# Varying a minibinder against Regulator of microtubule dynamics protein 1

The target was Regulator of microtubule dynamics protein 1 from Strongyloidea.

Target sequence: METTIKQFAVVEIGGGNDIGSSESISDPAILKRSPSPTERLGWLYRAALTCYNEGCSEDIESNRLHWLRKARDYALEAHELEPTDVEVLSLLCSSTGKLAEDSSSLDKVKYGFEFQKYLDRAIALRADSYEFLHMRGRFQYQVLFQSN

Starting binder: SREEVARRALAYLRGRTPEQQRKVVSVVNQLLDEGYDPERLVSLVRMARENEAFMQVLLEAGEQ

Predicted starting complex, target first:
Amino acid sequence: METTIKQFAVVEIGGGNDIGSSESISDPAILKRSPSPTERLGWLYRAALTCYNEGCSEDIESNRLHWLRKARDYALEAHELEPTDVEVLSLLCSSTGKLAEDSSSLDKVKYGFEFQKYLDRAIALRADSYEFLHMRGRFQYQVLFQSN
Amino acid sequence: SREEVARRALAYLRGRTPEQQRKVVSVVNQLLDEGYDPERLVSLVRMARENEAFMQVLLEAGEQ
């Protein structure tokens, strides 16, 4: 059932109908049913994660920024649906942090502000998270003190 | 207020040329217009005063 993000996304968009559903399995209305907020959140998170991983493995800067912007956009939409989901915030922080590292000029400043904002929210939810505290320290050292 | 934010930012730029000051204030004003938090903007300029690499990022962003 689960194999790729494209295949998974089609299944979720299809309204969650599955193997062994009723006679309406062929019903186009069932296949086009709007996803629940939980189903949409799951799709957005997986889409964001896939885009993030593509960006992290991309050697060409413009392509890398393209994937990272998509990751940030999907993660932000997921965060707006569920503001307290720490896994979503972690991905949003990672995406904006890497965008701040790789972007230049005004974009670097803007993504740096976004990163700090989302990280503050994450720390407010998990104040004892070594991961988030380490992200903050690394960002200040790597992004603000190293010019490209 | 916009004027107050600019005055607070300029306080951290006393050692810079008038042109450099204009570039940094231009960035601050642009980000204010886009809805960024004034206190974070003032803090950003304070950090740039103490970090030349970051100051260069701001100056580049303020060039036309």

Nothing was measured: all structures and effects on binding are model predictions.

## Leu44Ile and Leu58Phe

The variant combining Leu44Ile and Leu58Phe came out behind the starting design in the prediction. Leu44, in the binder's third helix, had rested against target Phe113, while Leu58, in the fourth, had grazed target Val109. The variant could not be placed reliably, leaving either change open to suspicion.

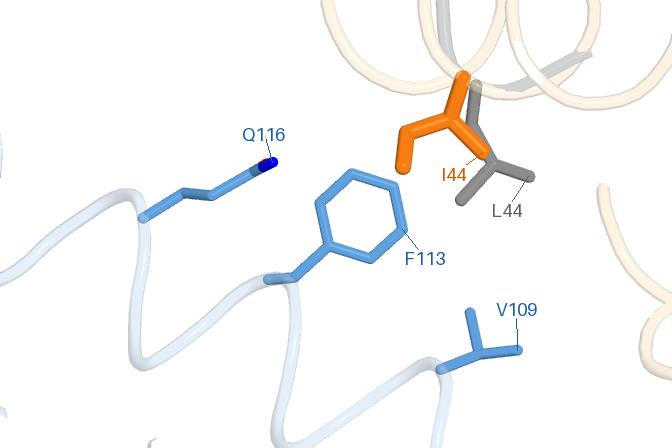
Leu44Ile overlaid on the earlier pose near target Val109, Phe113 and Gln116, with the old side chain gray, the new one orange and target residues blue. In every panel, a dashed line is a polar contact in that particular model; the discussion ignores those that don't recur across predictions.

## Glu34Trp and Asn51Tyr

Together, Glu34Trp and Asn51Tyr were computed to be unfavorable. Glu34, in the binder's second helix, had formed a salt bridge with target Lys110, and loop residue Asn51 had touched target Phe145. Tryptophan cannot supply that charge pairing, a plausible cost, though the variant's pose was uncertain.

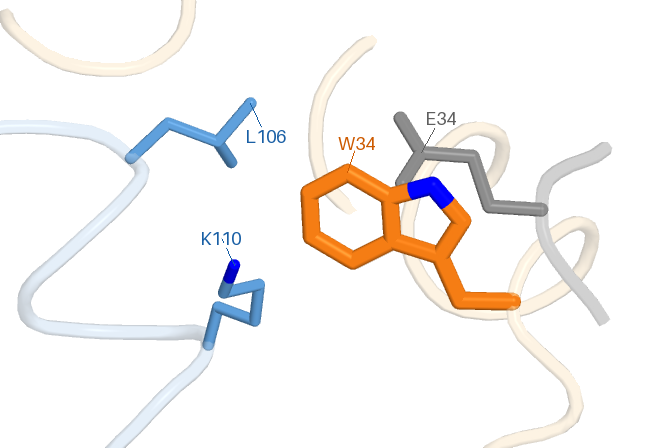
Glu34Trp beside target Leu106 and Lys110.

## Tyr36Glu

Tyr36Glu came out behind in the prediction. The binder's loop tyrosine had lain against target Lys110 and Phe113. No dependable pose emerged, but a charge able to attract lysine was apparently a poor substitute for a broad aromatic surface.

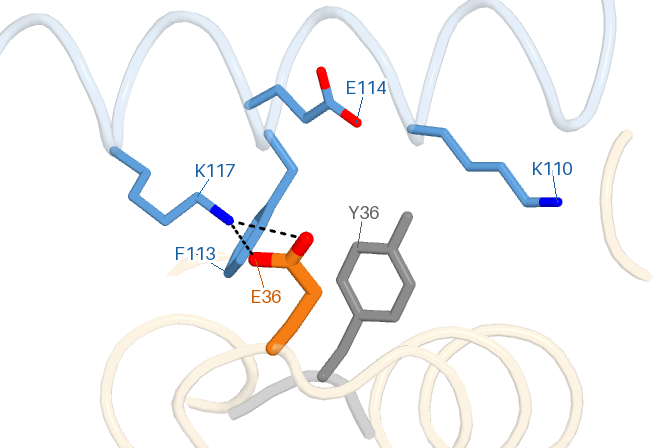
Tyr36Glu among target Lys110, Phe113, Glu114 and Lys117.

## Met47Trp and Phe54Arg

Met47Trp with Phe54Arg came out about level in the prediction. In the binder's third helix, tryptophan settled against target Leu144, which methionine had only brushed. In the fourth, arginine gave up phenylalanine's contact with that same leucine. Gain and loss may have cancelled, and the starting design stayed.

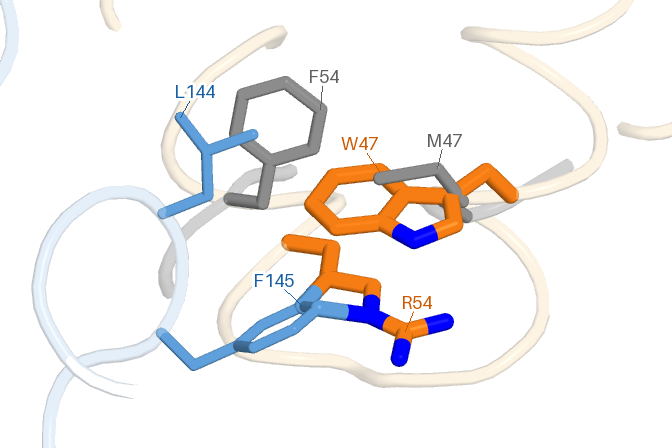
Met47Trp and Phe54Arg near target Leu144 and Phe145.

## Glu34Lys and Ala53Ser

The prediction put Glu34Lys with Ala53Ser behind the starting design. Lysine replaced the salt-bridge partner of target Lys110 with a like charge, while serine made a fourth-helix position polar where it had skimmed target Phe145. Repulsion seems plausible, but the pose was unresolved and neither change was isolated.

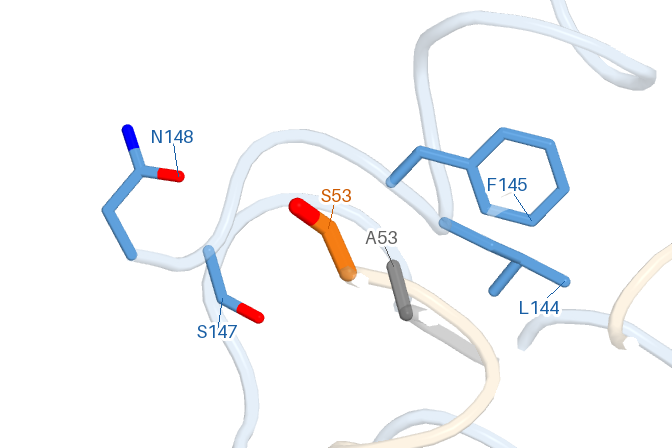
Ala53Ser near target Leu144, Phe145, Ser147 and Asn148.

## Leu31Phe

Leu31Phe was computed to be unfavorable. From the binder's second helix, leucine had nestled against target Leu106 and Lys110. The variant found no trustworthy placement; perhaps a rigid ring fitted this spot less well, despite also being hydrophobic.

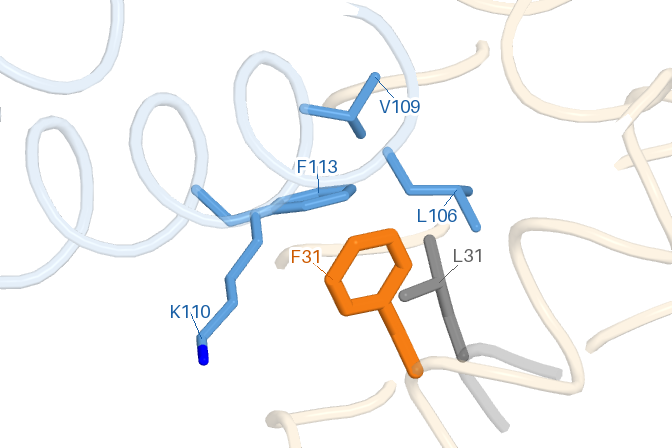
Leu31Phe facing target Leu106, Val109, Lys110 and Phe113.

## Leu58Phe

On its own, Leu58Phe came out behind in the prediction. Leucine's faint contact with target Val109 gave way to an uncertain pose, so light contact need not mean spare room. This change could also account for the first variant's result, leaving the effect of Leu44Ile unknown.

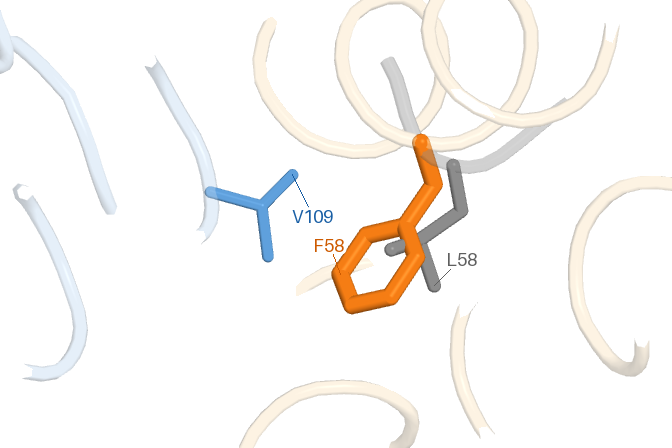
Leu58Phe next to target Val109.

## Leu44Met

Leu44Met was computed to be favorable and was carried forward as the best design so far. Methionine kept leucine's contact with target Phe113, and binder Asn51 gained one with target Leu144. The flexible, unbranched side chain may have fitted the aromatic ring more comfortably.

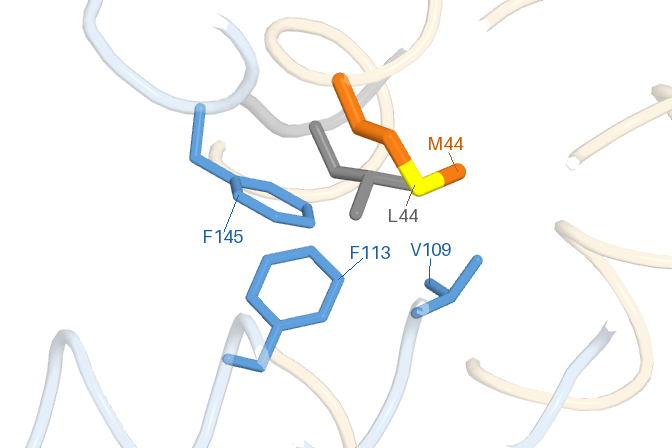
Leu44Met with target Val109, Phe113 and Phe145.

## Met47Glu

Met47Glu came out far behind the best design so far in the prediction. Binder Met47 had by now been leaning on target Leu144, and the variant had no reliable pose. In this arrangement, the change probably pushed a charge against a greasy surface, where shedding water is costly.

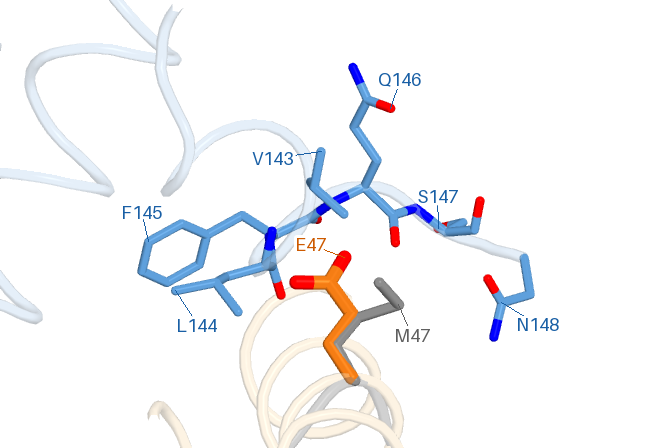
Met47Glu overlaid on the earlier pose near target Val143, Leu144 and Phe145.

## Val57Ile

The prediction found Val57Ile unfavorable. In the binder's fourth helix, valine had touched target Ser105 and Lys108; isoleucine kept only Lys108, and binder Asn51 lost target Leu144. In this pose, the extra carbon seemed to disturb the fit.

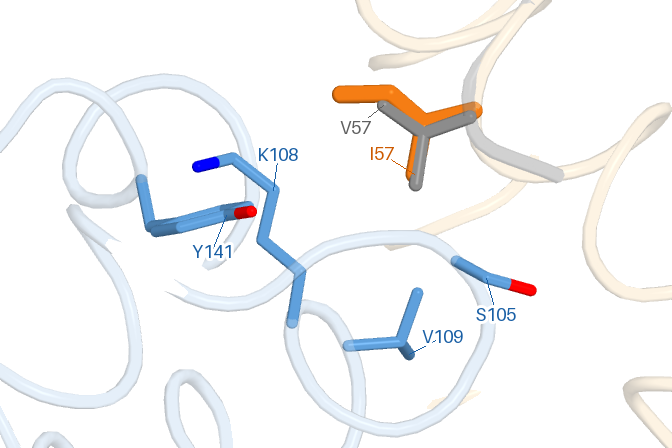
Val57Ile near target Ser105, Lys108 and Val109.

## Leu41Ile and Ala61Pro

Leu41Ile with Ala61Pro was computed to be strongly unfavorable. Third-helix Leu41 had met target Phe113, and fourth-helix Ala61 had met target Ser105 and Leu106. The variant's placement was doubtful. Proline breaks helical hydrogen bonding and isoleucine branches close to the backbone, so either could have contributed.

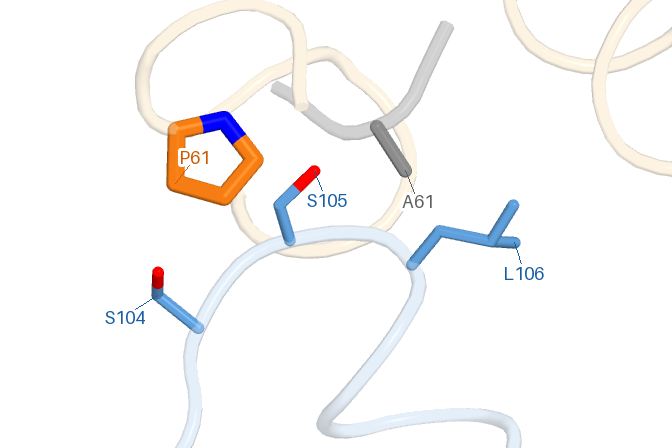
Ala61Pro overlaid on the earlier pose beside target Ser104, Ser105 and Leu106.

## Glu60Arg

Glu60Arg came out behind in the prediction. Both side chains at this fourth-helix position only brushed target Ser105, so the contacts did not explain the result.

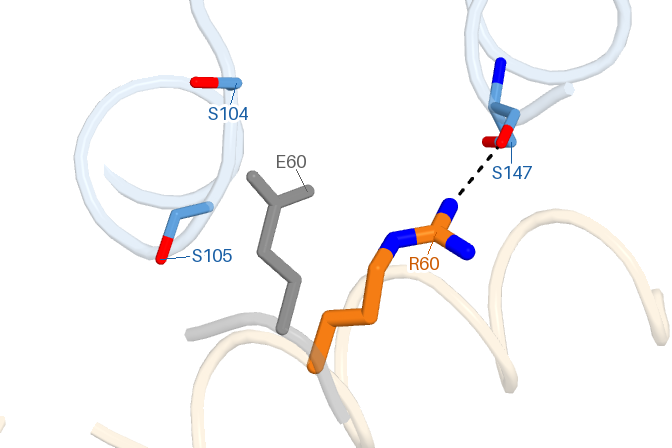
Glu60Arg near target Ser104, Ser105 and Ser147.

## Glu34Gln and Gln64Glu

The prediction placed Glu34Gln with Gln64Glu far behind. The binder's salt bridge to target Lys110 became a hydrogen bond, while its terminal residue 64 kept a hydrogen bond to target Ser105. Binder Tyr36 gained contact with that lysine, but Asn51 lost target Leu144. Every variant lacking Glu34 had fared worse, suggesting its charge mattered, although each carried a second change.

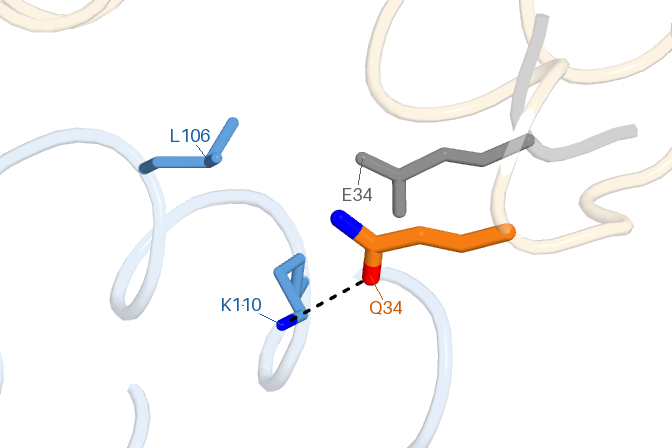
Glu34Gln beside target Leu106 and Lys110.

## Glu50Leu and Asn51Tyr

Glu50Leu and Asn51Tyr were jointly computed to be unfavorable. Position 50, ending the binder's third helix, made no lasting target contact before or after, and tyrosine lost asparagine's contact with target Leu144. The added hydrophobic surface apparently found no partner.

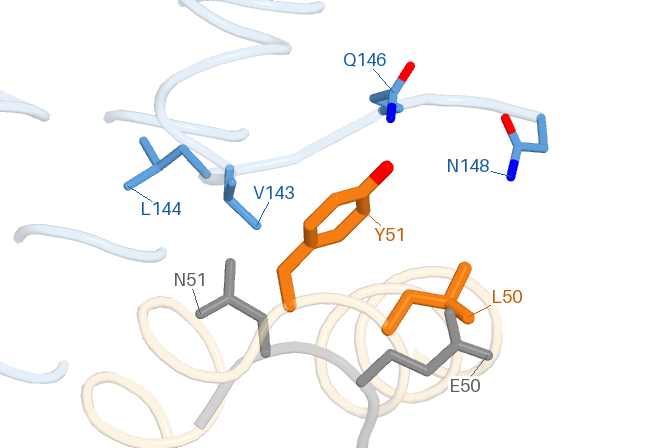
Glu50Leu and Asn51Tyr near target Val143, Leu144, Gln146 and Asn148.

## Phe54Met and Val57Ile

Phe54Met with Val57Ile came out far ahead in the prediction, and both joined Leu44Met in the best design so far. The binder shifted on the target. Where Phe54 had only grazed target Val109, methionine lay across target Gly112, Phe113 and Gln116. Isoleucine left target Ser105, kept Lys108 and reached Val109, Phe139 and Val143.

Binder Val27 gained target Val109, and binder Met47 gained target Phe113, which binder Tyr36 and Leu41 released. Binder Arg40 lost its salt bridge with target Asp120 and approached the like-charged Lys117. Broader hydrophobic burial presumably outweighed these costs. Val57Ile alone had been unfavorable, so its value seemed to depend on its neighbor or the new pose; Phe54Met was never tried alone.

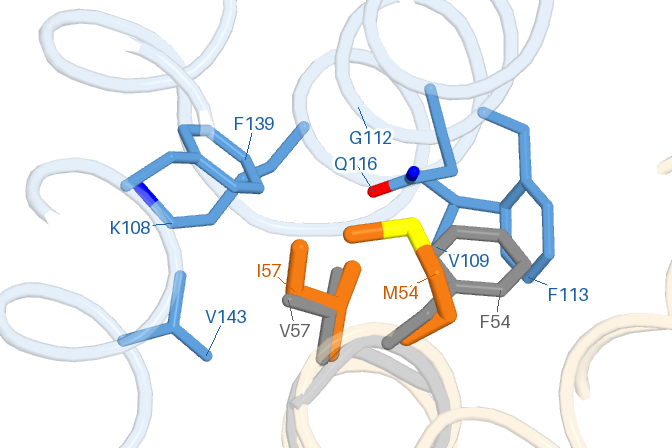
Phe54Met and Val57Ile, with the old binder overlaid on the new pose, against target Lys108, Val109, Gly112, Phe113, Gln116, Phe139 and Val143.

## Leu31Phe and Met47Trp

Combining Leu31Phe and Met47Trp was computed to be strongly unfavorable. Tryptophan retained methionine's contacts with target Phe113 and Gln116, while phenylalanine kept target Leu106 but traded Lys110 for Val109. The binder also lost Glu34's salt bridge, Val27's contact with target Val109 and Gln56's with target Val143. The rings may have crowded the interface, with the individual shares unknown.

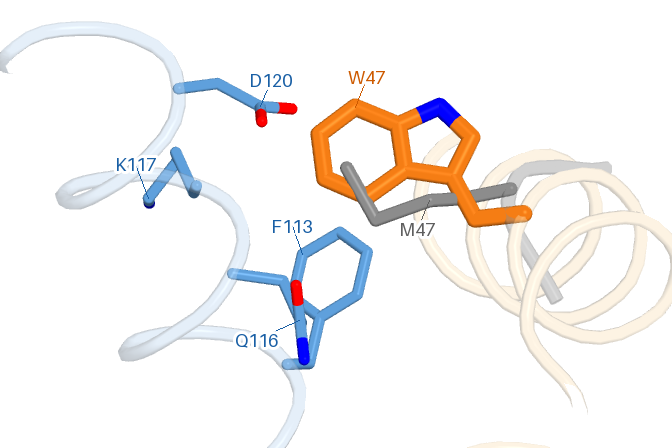
Met47Trp near target Phe113, Gln116, Lys117 and Asp120.

## Ser43Gly and Met47Glu

Ser43Gly with Met47Glu came out ahead in the prediction, and both were carried forward. Third-helix position 43 made no lasting target contact either way. Glutamate kept target Phe113, lost Gln116 and sat near the like-charged Asp120, while binder Ala53 gained target Phe139. These contacts did not clearly explain the gain. Met47Glu had been strongly unfavorable earlier, but the shift had moved it from target Leu144 into more polar surroundings, where a charge may have been tolerable.

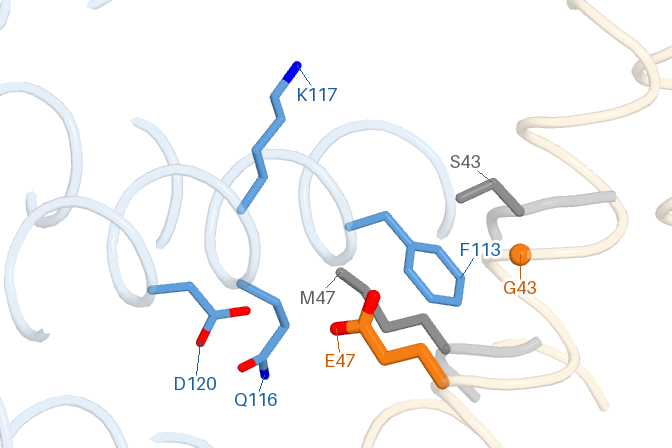
Ser43Gly and Met47Glu near target Phe113, Gln116, Lys117 and Asp120.

## Ala53Gly and Ala61Met

The prediction left Ala53Gly with Ala61Met far behind the best design so far. Binder Ala53 had fitted against target Phe139, Gln140 and Val143, and Ala61 against target Ser105. No convincing pose remained. Glycine removes a methyl group and loosens helices, while methionine needs more room; either might have hurt.

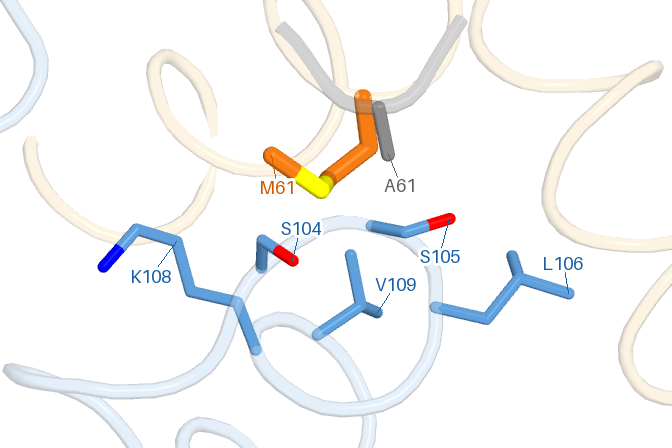
Ala61Met near target Ser105, Leu106, Lys108 and Val109.

## Leu58Tyr

Leu58Tyr was computed to be strongly unfavorable. Binder Leu58 now sat against target Val109 and Phe113, and the tyrosine variant could not be placed with confidence. As with phenylalanine, an aromatic ring was probably too bulky here.

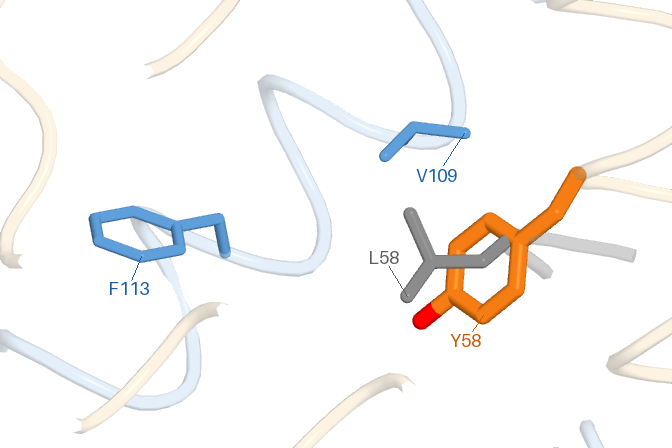
Leu58Tyr facing target Val109 and Phe113.

## What the target wants from a binder

The best design overall carried Ser43Gly, Leu44Met, Met47Glu, Phe54Met and Val57Ile. It came out far ahead of the start in the prediction, with a confidently modelled interface.

Final binder: SREEVARRALAYLRGRTPEQQRKVVSVVNQLLDEGYDPERLVGMVREARENEAMMQILLEAGEQ

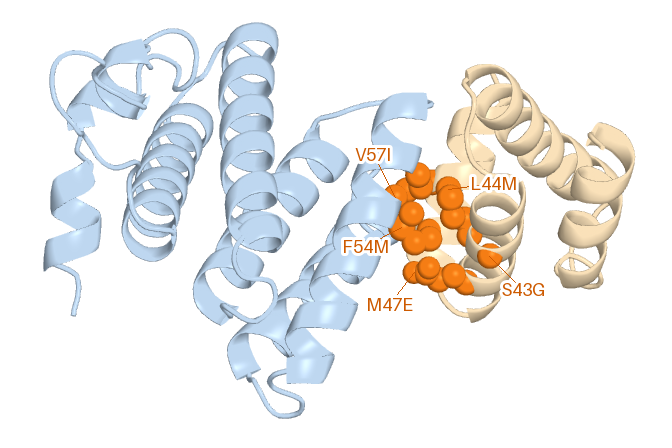
The final complex, with the target pale blue, the binder pale orange and side chains that differ from the start as orange spheres.

The predictions favored covering the target's hydrophobic surface around Val109, Phe113, Phe139 and Val143 with nonaromatic side chains. On the binder, that meant flexible methionines at 44 and 54, isoleucine at 57 alongside Met54, and leucine at 58. Beside this core, they favored keeping binder Leu31 against target Leu106 and Lys110, Tyr36 against that lysine, and Glu34 paired with its charge. Small alanines at binder positions 53 and 61 also appeared suitable, though they were changed only in pairs.

The predictions argued against aromatic rings at binder positions 31 and 58 and, less conclusively, against removing the charge at 34 or putting proline at 61. A charge at 47 was disfavored when facing target Leu144 but accepted, alongside Ser43Gly, after the binder shifted. What suited a position therefore seemed to depend on which part of the target it faced.